# Changing a minibinder against a bacterial cupin type-2 domain-containing protein

Target sequence: MERRIEAVGRYELLQDYSGAQMSIRILRLRGGEESVQRHVHNRSAQVYVALVGRLLVERDGEETIIEPYETAEVPPGTVHGARPLDEEAIVANISVPPLAPDDQIPASRLESANWG

Starting binder: MSRRERESRRRRARIRALMRRLKARRAAAGAGGDDEEDWRLIRRIVLLMLQMDDEEFWILVREMNN

The structures and binding effects described here may be plausible, but all are computed and none is measured.

## Arg16 to Lys

Problem: Arg16, in the binder's first helix, makes no steady contact with the target. Evaluate Arg16 to Lys: is the predicted binding better, worse or equivalent?

Solution: Better, and this variant becomes the best design so far. Lys16 rests against the target's Tyr69. The binder's Arg20 gains a hydrogen bond to that tyrosine, while its Lys23 loses touch with it. The benefit may come from this rearrangement around the ring.

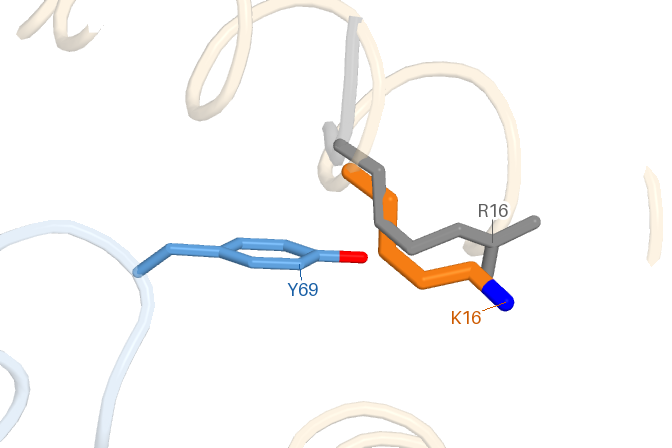
Arg16 to Lys beside Tyr69, with the old side chain gray, the new one orange and the target's residues blue. In every panel, a dashed line is a polar contact in that particular model; the discussion ignores those that don't recur across predictions.

## Met49 to Glu

Problem: Met49, in the binder's second helix, lies against the target's Ile24 and Ile94. After Met49 to Glu, how well is the binder expected to bind?

Solution: Probably far less well than before, and no reliable bound position emerges. Burying a carboxylate against isoleucines would strip away its water without offering it a polar partner.

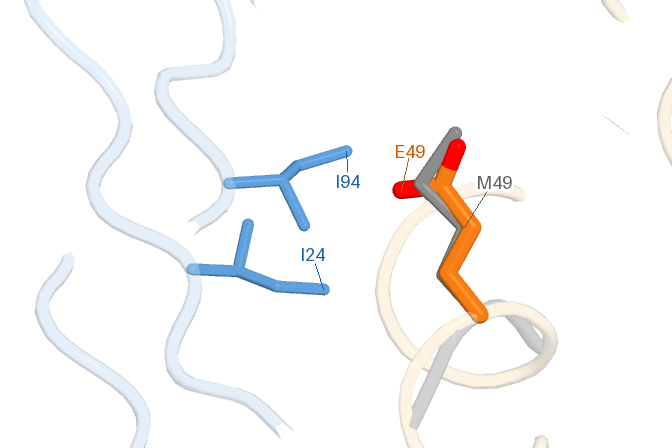
Met49 to Glu near the target's Ile24 and Ile94.

## Leu22 to Trp

Problem: The binder's Leu22, in the first helix, touches the target's Leu51 and Val52. Does the Leu22 to Trp variant retain less predicted affinity than the best design so far?

Solution: Yes, much less, and its placement on the target is uncertain. Tryptophan is also hydrophobic, so the likely trouble is fitting its broad, rigid rings into a space that suits leucine.

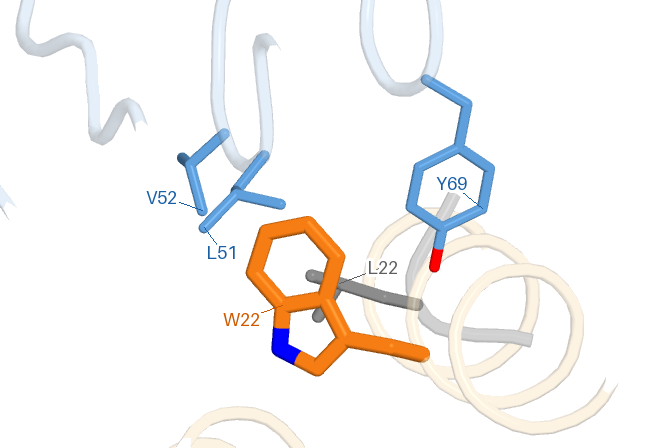
Leu22 to Trp with the target's Leu51, Val52 and Tyr69.

## Phe57 to Tyr

Problem: Phe57, in the binder's third helix, sits among the target's Met22, Val47, Ile94 and Val96. Would ordering Phe57 to Tyr give you a better predicted binder?

Solution: No, a far worse one, with no convincing bound arrangement. The added hydroxyl probably finds neither room nor a hydrogen-bond partner in this nonpolar patch.

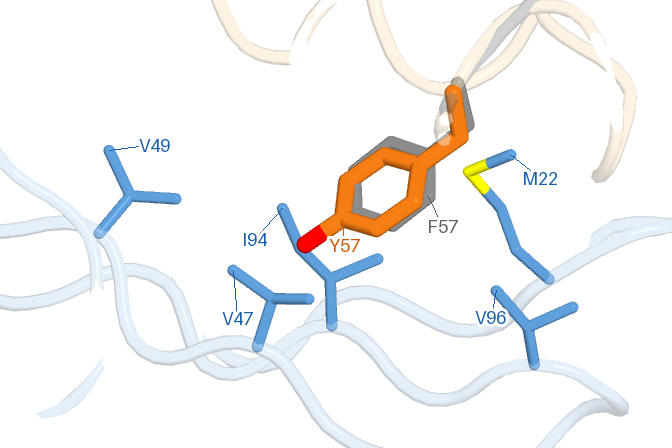
Phe57 to Tyr laid onto the earlier design's pose, among the target's Met22, Val47, Ile94 and Val96.

## Met19 to Thr

Problem: From the first helix, the binder's Met19 reaches the target's Val49 and Tyr69. Assess whether Met19 to Thr is likely to gain or lose affinity.

Solution: It is likely to lose affinity. Thr19 keeps no steady contact, and the binder's Arg20 loses both its hydrogen bond and its packing with the target's Tyr69. Threonine seems too short to replace methionine, and it is also less suited to a helix.

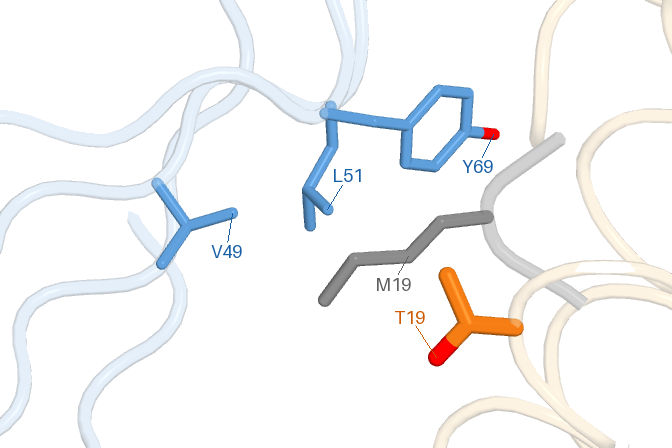
Met19 to Thr near the target's Val49, Leu51 and Tyr69.

## Arg26 to Lys

Problem: Arg26, in the binder's first helix, leans on the target's Val52 and forms a salt bridge with its Glu88. Evaluate Arg26 to Lys: a better, worse or equivalent binder in prediction?

Solution: A worse binder. Lys26 still touches Val52, but the salt bridge disappears. Keeping the charge is apparently not enough, perhaps because arginine's longer reach and broad tip matter.

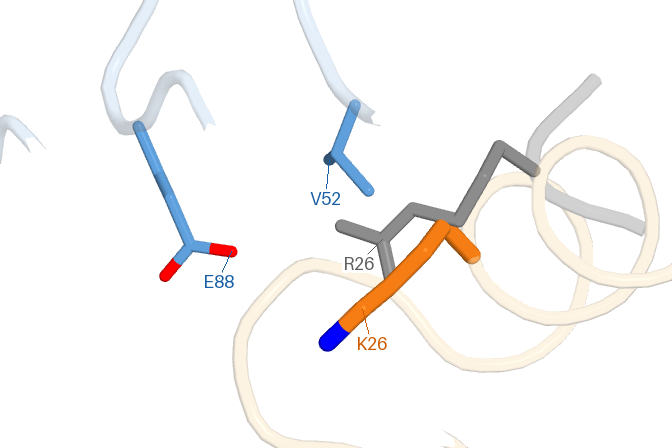
Arg26 to Lys beside the target's Val52 and Glu88.

## Phe57 to Trp

Problem: The binder's Phe57 nestles against the target's Met22, Val47, Ile94 and Val96. After Phe57 to Trp, how well is the binder predicted to bind?

Solution: Probably much less well, and the complex cannot be modelled with confidence. Like tyrosine, tryptophan adds bulk and a polar group, which suggests a snug, nonpolar site.

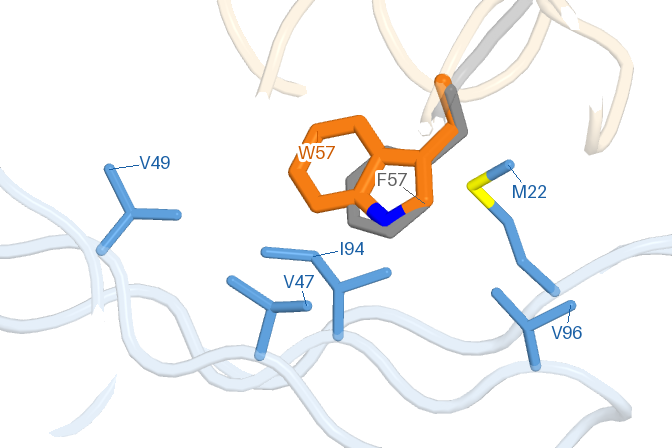
Phe57 to Trp among the target's Met22, Val47, Ile94 and Val96.

## Trp58 to Tyr

Problem: Trp58, in the binder's third helix, covers the target's Ala45, Val47, Glu73 and Val96. Does Trp58 to Tyr leave less predicted affinity than the best design so far has?

Solution: No, it holds more, and Tyr58 is carried forward with Lys16. Tyr58 touches only Val96. The binder's Val46, Val61 and Met64 also lose contact with the target's Ile24, Val47 and Thr71, respectively. The contacts do not explain the gain, though a smaller ring may be easier to accommodate.

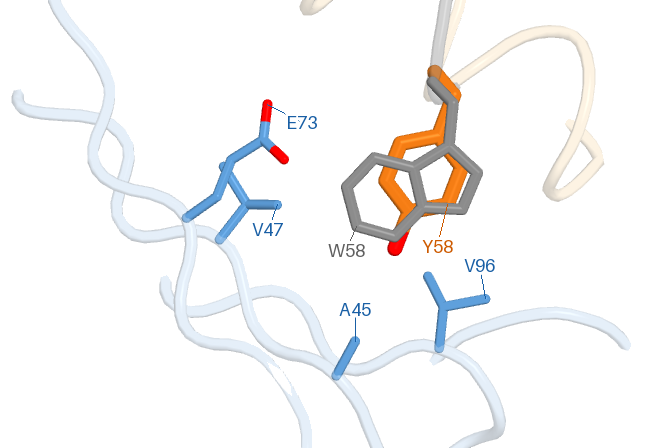
Trp58 to Tyr with the target's Ala45, Val47, Glu73 and Val96.

## Met64 to Lys

Problem: Near the end of the third helix, the binder's Met64 now rests on the target's Tyr69. Would ordering Met64 to Lys give you a better predicted binder?

Solution: No, a much worse one, whose position on the target is unresolved. Lysine is similar in length, but its charged tip may be poorly tolerated where methionine meets the ring.

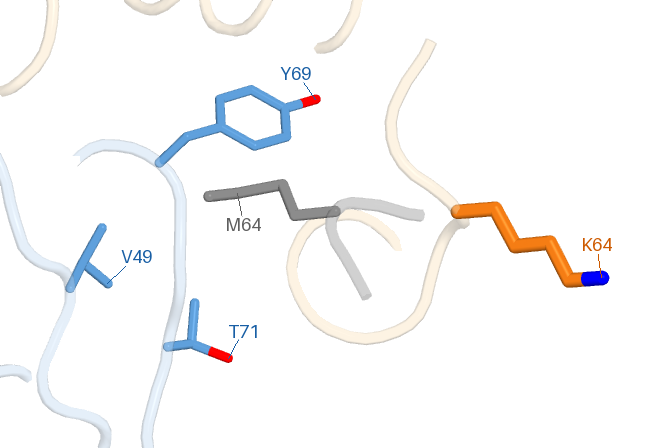
Met64 to Lys laid onto the earlier design's pose, near the target's Val49, Tyr69 and Thr71.

## Arg26 to Glu

Problem: In the best design so far, the binder's Arg26 has a steady contact only with the target's Val52. Is Arg26 to Glu likely to gain or lose affinity?

Solution: It is likely to lose a great deal. Glu26 keeps the Val52 contact and even hydrogen-bonds to the backbone of the target's Gly53. Repulsion from the target's nearby Glu88 may outweigh that bond, which would fit the milder loss with lysine.

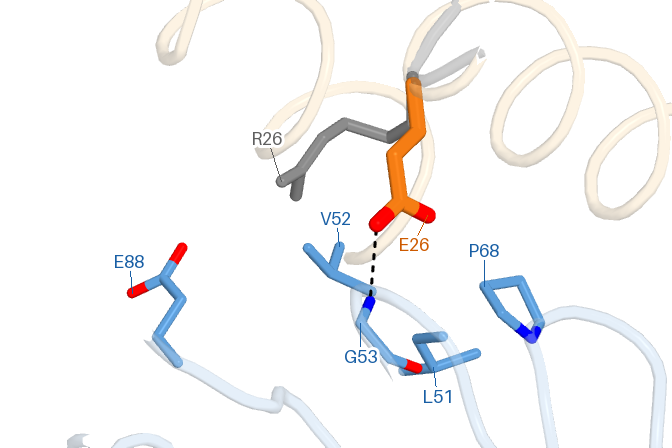
Arg26 to Glu with the target's Val52, Gly53 and Glu88.

## Lys23 to Arg

Problem: Lys23, in the binder's first helix, lies against Pro68 in a target loop. Evaluate Lys23 to Arg: is the predicted binding better, worse or equivalent?

Solution: Far worse. Arg23 still touches Pro68, and the binder's Val46 and Met64 regain contact with the target's Ile24 and Thr71. Nothing in these contacts accounts for so large a drop.

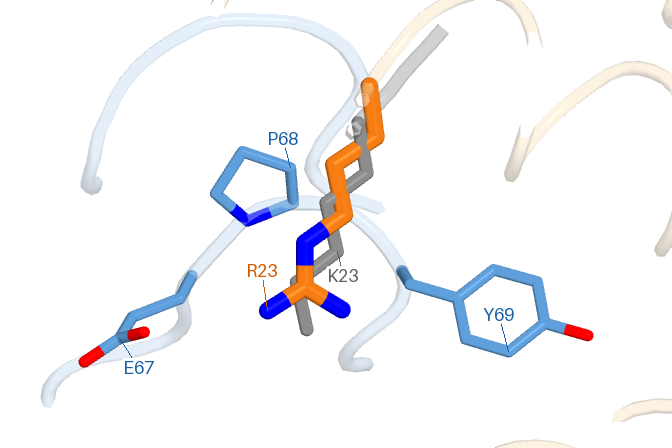
Lys23 to Arg near the target's Glu67, Pro68 and Tyr69.

## Phe57 to Tyr, alongside Tyr58

Problem: With Tyr58 as its neighbor, the binder's Phe57 touches the target's Met22, Val47 and Ile94. After Phe57 to Tyr in this setting, how well should the binder bind?

Solution: Probably far less well, again without a dependable bound structure. The smaller neighbor does not rescue the change, suggesting that the nonpolar site itself disfavors the hydroxyl.

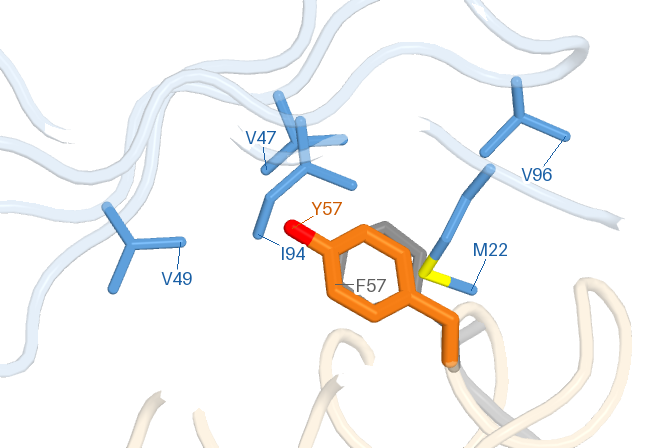
Phe57 to Tyr laid onto the earlier design's pose, with the target's Met22, Val47 and Ile94.

## Ile42 to Val

Problem: Ile42, in the binder's second helix, meets the target's Leu51 and Ile90. Does the Ile42 to Val variant retain less predicted affinity than the best design so far?

Solution: Yes, far less. Val42 keeps Leu51 but no longer reaches Ile90, and the binder's Leu22 slips off the target's Val52. Removing a single carbon appears to loosen a hydrophobic cluster shared by the first and second helices.

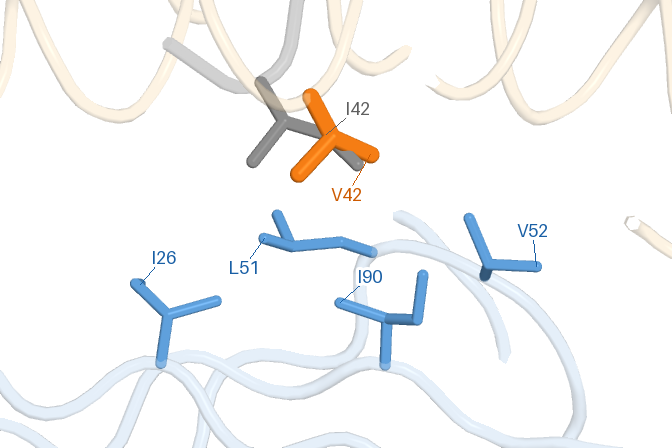
Ile42 to Val among the target's Ile26, Leu51, Val52 and Ile90.

## Lys16 to Glu

Problem: The binder's Lys16 lies along the target's Tyr69. Would ordering Lys16 to Glu give you a better predicted binder?

Solution: No, a far worse one. Glu16 has no steady contact, and the binder's Met19, Arg20 and Leu22 lose their packing against the target's Val49, Tyr69 and Val52, respectively. Elsewhere, the binder's Asp34 forms a salt bridge with the target's Arg28, while its Val46 and Tyr58 pick up the target's Ile24 and Glu73. These gains apparently cannot offset a loosened first helix.

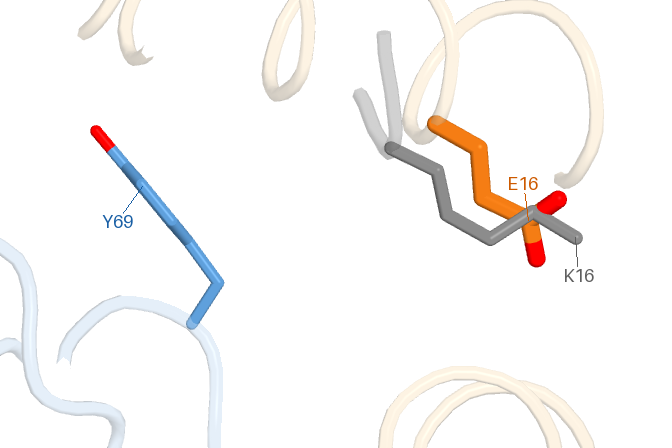
Lys16 to Glu beside the target's Tyr69.

## Phe57 to Glu

Problem: The ring of the binder's Phe57 contacts the target's Met22, Val47 and Ile94. Assess whether Phe57 to Glu is likely to gain or lose affinity.

Solution: It is likely to lose heavily, and no trustworthy placement is found. Glutamate gives up the ring and brings a charge into nonpolar surroundings. Every replacement tried here adds polarity, a plausible common cause of the losses.

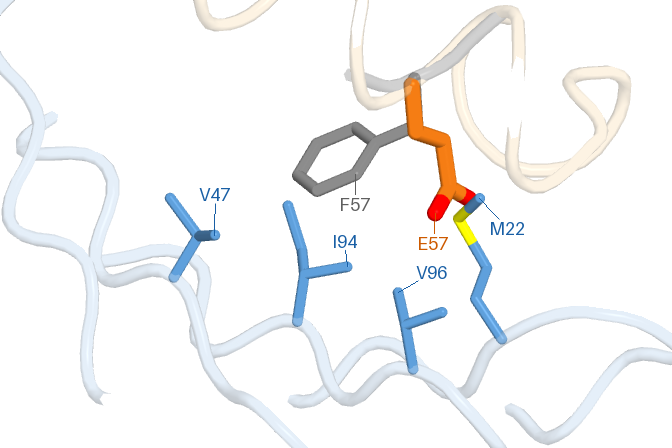
Phe57 to Glu laid onto the earlier design's pose, among the target's Met22, Val47, Ile94 and Val96.

## Tyr58 to Asp

Problem: The binder's Tyr58 rests on the target's Val96. Evaluate Tyr58 to Asp: a better, worse or equivalent binder in prediction?

Solution: A much worse binder, with its docking left in doubt. Although tyrosine outperforms tryptophan here, a short, charged side chain probably cannot cover the valine as either ring does.

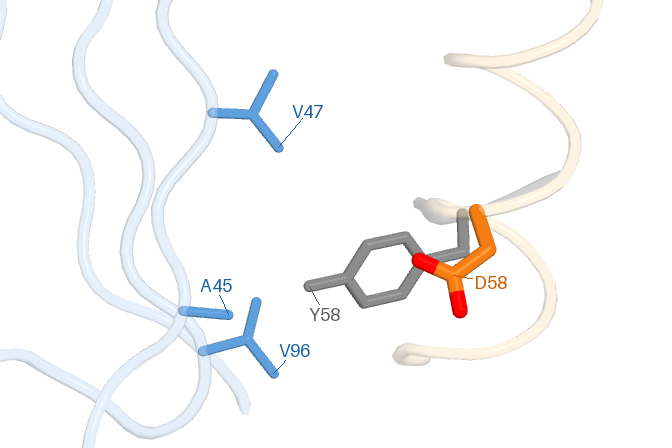
Tyr58 to Asp near the target's Ala45, Val47 and Val96.

## Val46 to Ile

Problem: Val46, in the binder's second helix, touches the target's Ile26. After Val46 to Ile, how well is the binder expected to bind?

Solution: Probably about as well as before, so Val46 stays. Ile46 makes the same contact. The extra carbon seems to fit without adding anything useful.

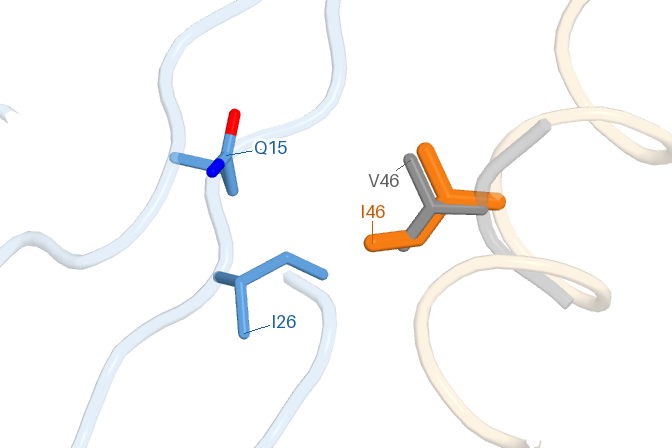
Val46 to Ile with the target's Gln15 and Ile26.

## Arg20 to Gln

Problem: Arg20, in the binder's first helix, both hydrogen-bonds to and lies against the target's Tyr69. Does Arg20 to Gln leave less predicted affinity than the best design so far has?

Solution: No, it retains about the same, and Arg20 stays. Gln20 loses the hydrogen bond but still rests on the ring, so the packing may matter more than the bond or the charge.

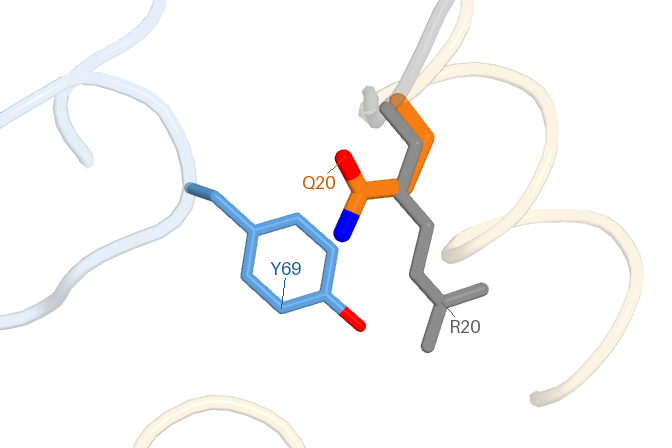
Arg20 to Gln beside the target's Tyr69.

## Trp39 to Glu

Problem: Trp39, in the binder's second helix, contacts the target's Leu14 and Ile90. Would ordering Trp39 to Glu give you a better predicted binder?

Solution: Yes, a better one, and the change is kept. Glu39 gives up those contacts and only grazes the target's Arg28, while the binder's Val46 and Val61 gain contact with the target's Ile24 and Thr71. Removing the bulky rings may let the helices settle. Attraction to Arg28 could also help, although no salt bridge is seen.

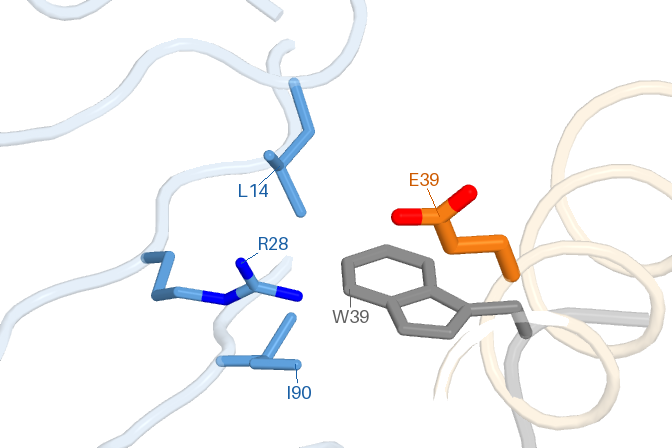
Trp39 to Glu near the target's Leu14, Arg28 and Ile90.

## The resulting design

The best design overall combines Arg16 to Lys, Trp58 to Tyr and Trp39 to Glu. It is predicted to bind far better than the starting binder, and its interface is modelled with confidence.

Final binder: MSRRERESRRRRARIKALMRRLKARRAAAGAGGDDEEDERLIRRIVLLMLQMDDEEFYILVREMNN

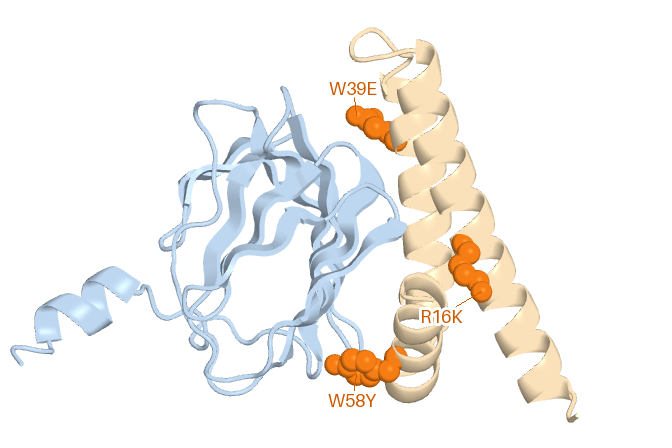
The whole final complex, with the target pale blue, the binder pale orange and the side chains that differ from the start as orange spheres.

## What this target wants from a binder

The predictions favor closely fitted hydrophobic side chains against the target's strands. On the binder, that means Phe57 against Met22, Val47 and Ile94, Met49 against Ile24, Ile42 against Ile26, Leu51 and Ile90, and Leu22 against Leu51 and Val52. Binder position 46 accepts valine or isoleucine.

Around the target's Tyr69, they favor long side chains that can lie against the ring: the binder's Lys16, Met19 and Met64, with arginine or glutamine at position 20. Nearby, the binder does best with Lys23 on the target's Pro68 and Arg26 within reach of its Glu88. Tyrosine at binder position 58 and glutamate at 39 are both preferred to tryptophan, despite touching less of the target.

The predictions argue against acidic residues at binder positions 16, 26, 49, 57 and 58, lysine at 64, extra bulk at 22 or 57, and shorter side chains at 19 or 42. Even exchanging lysine and arginine is disfavored at 23 and 26, so matching the charge alone is not expected to preserve binding.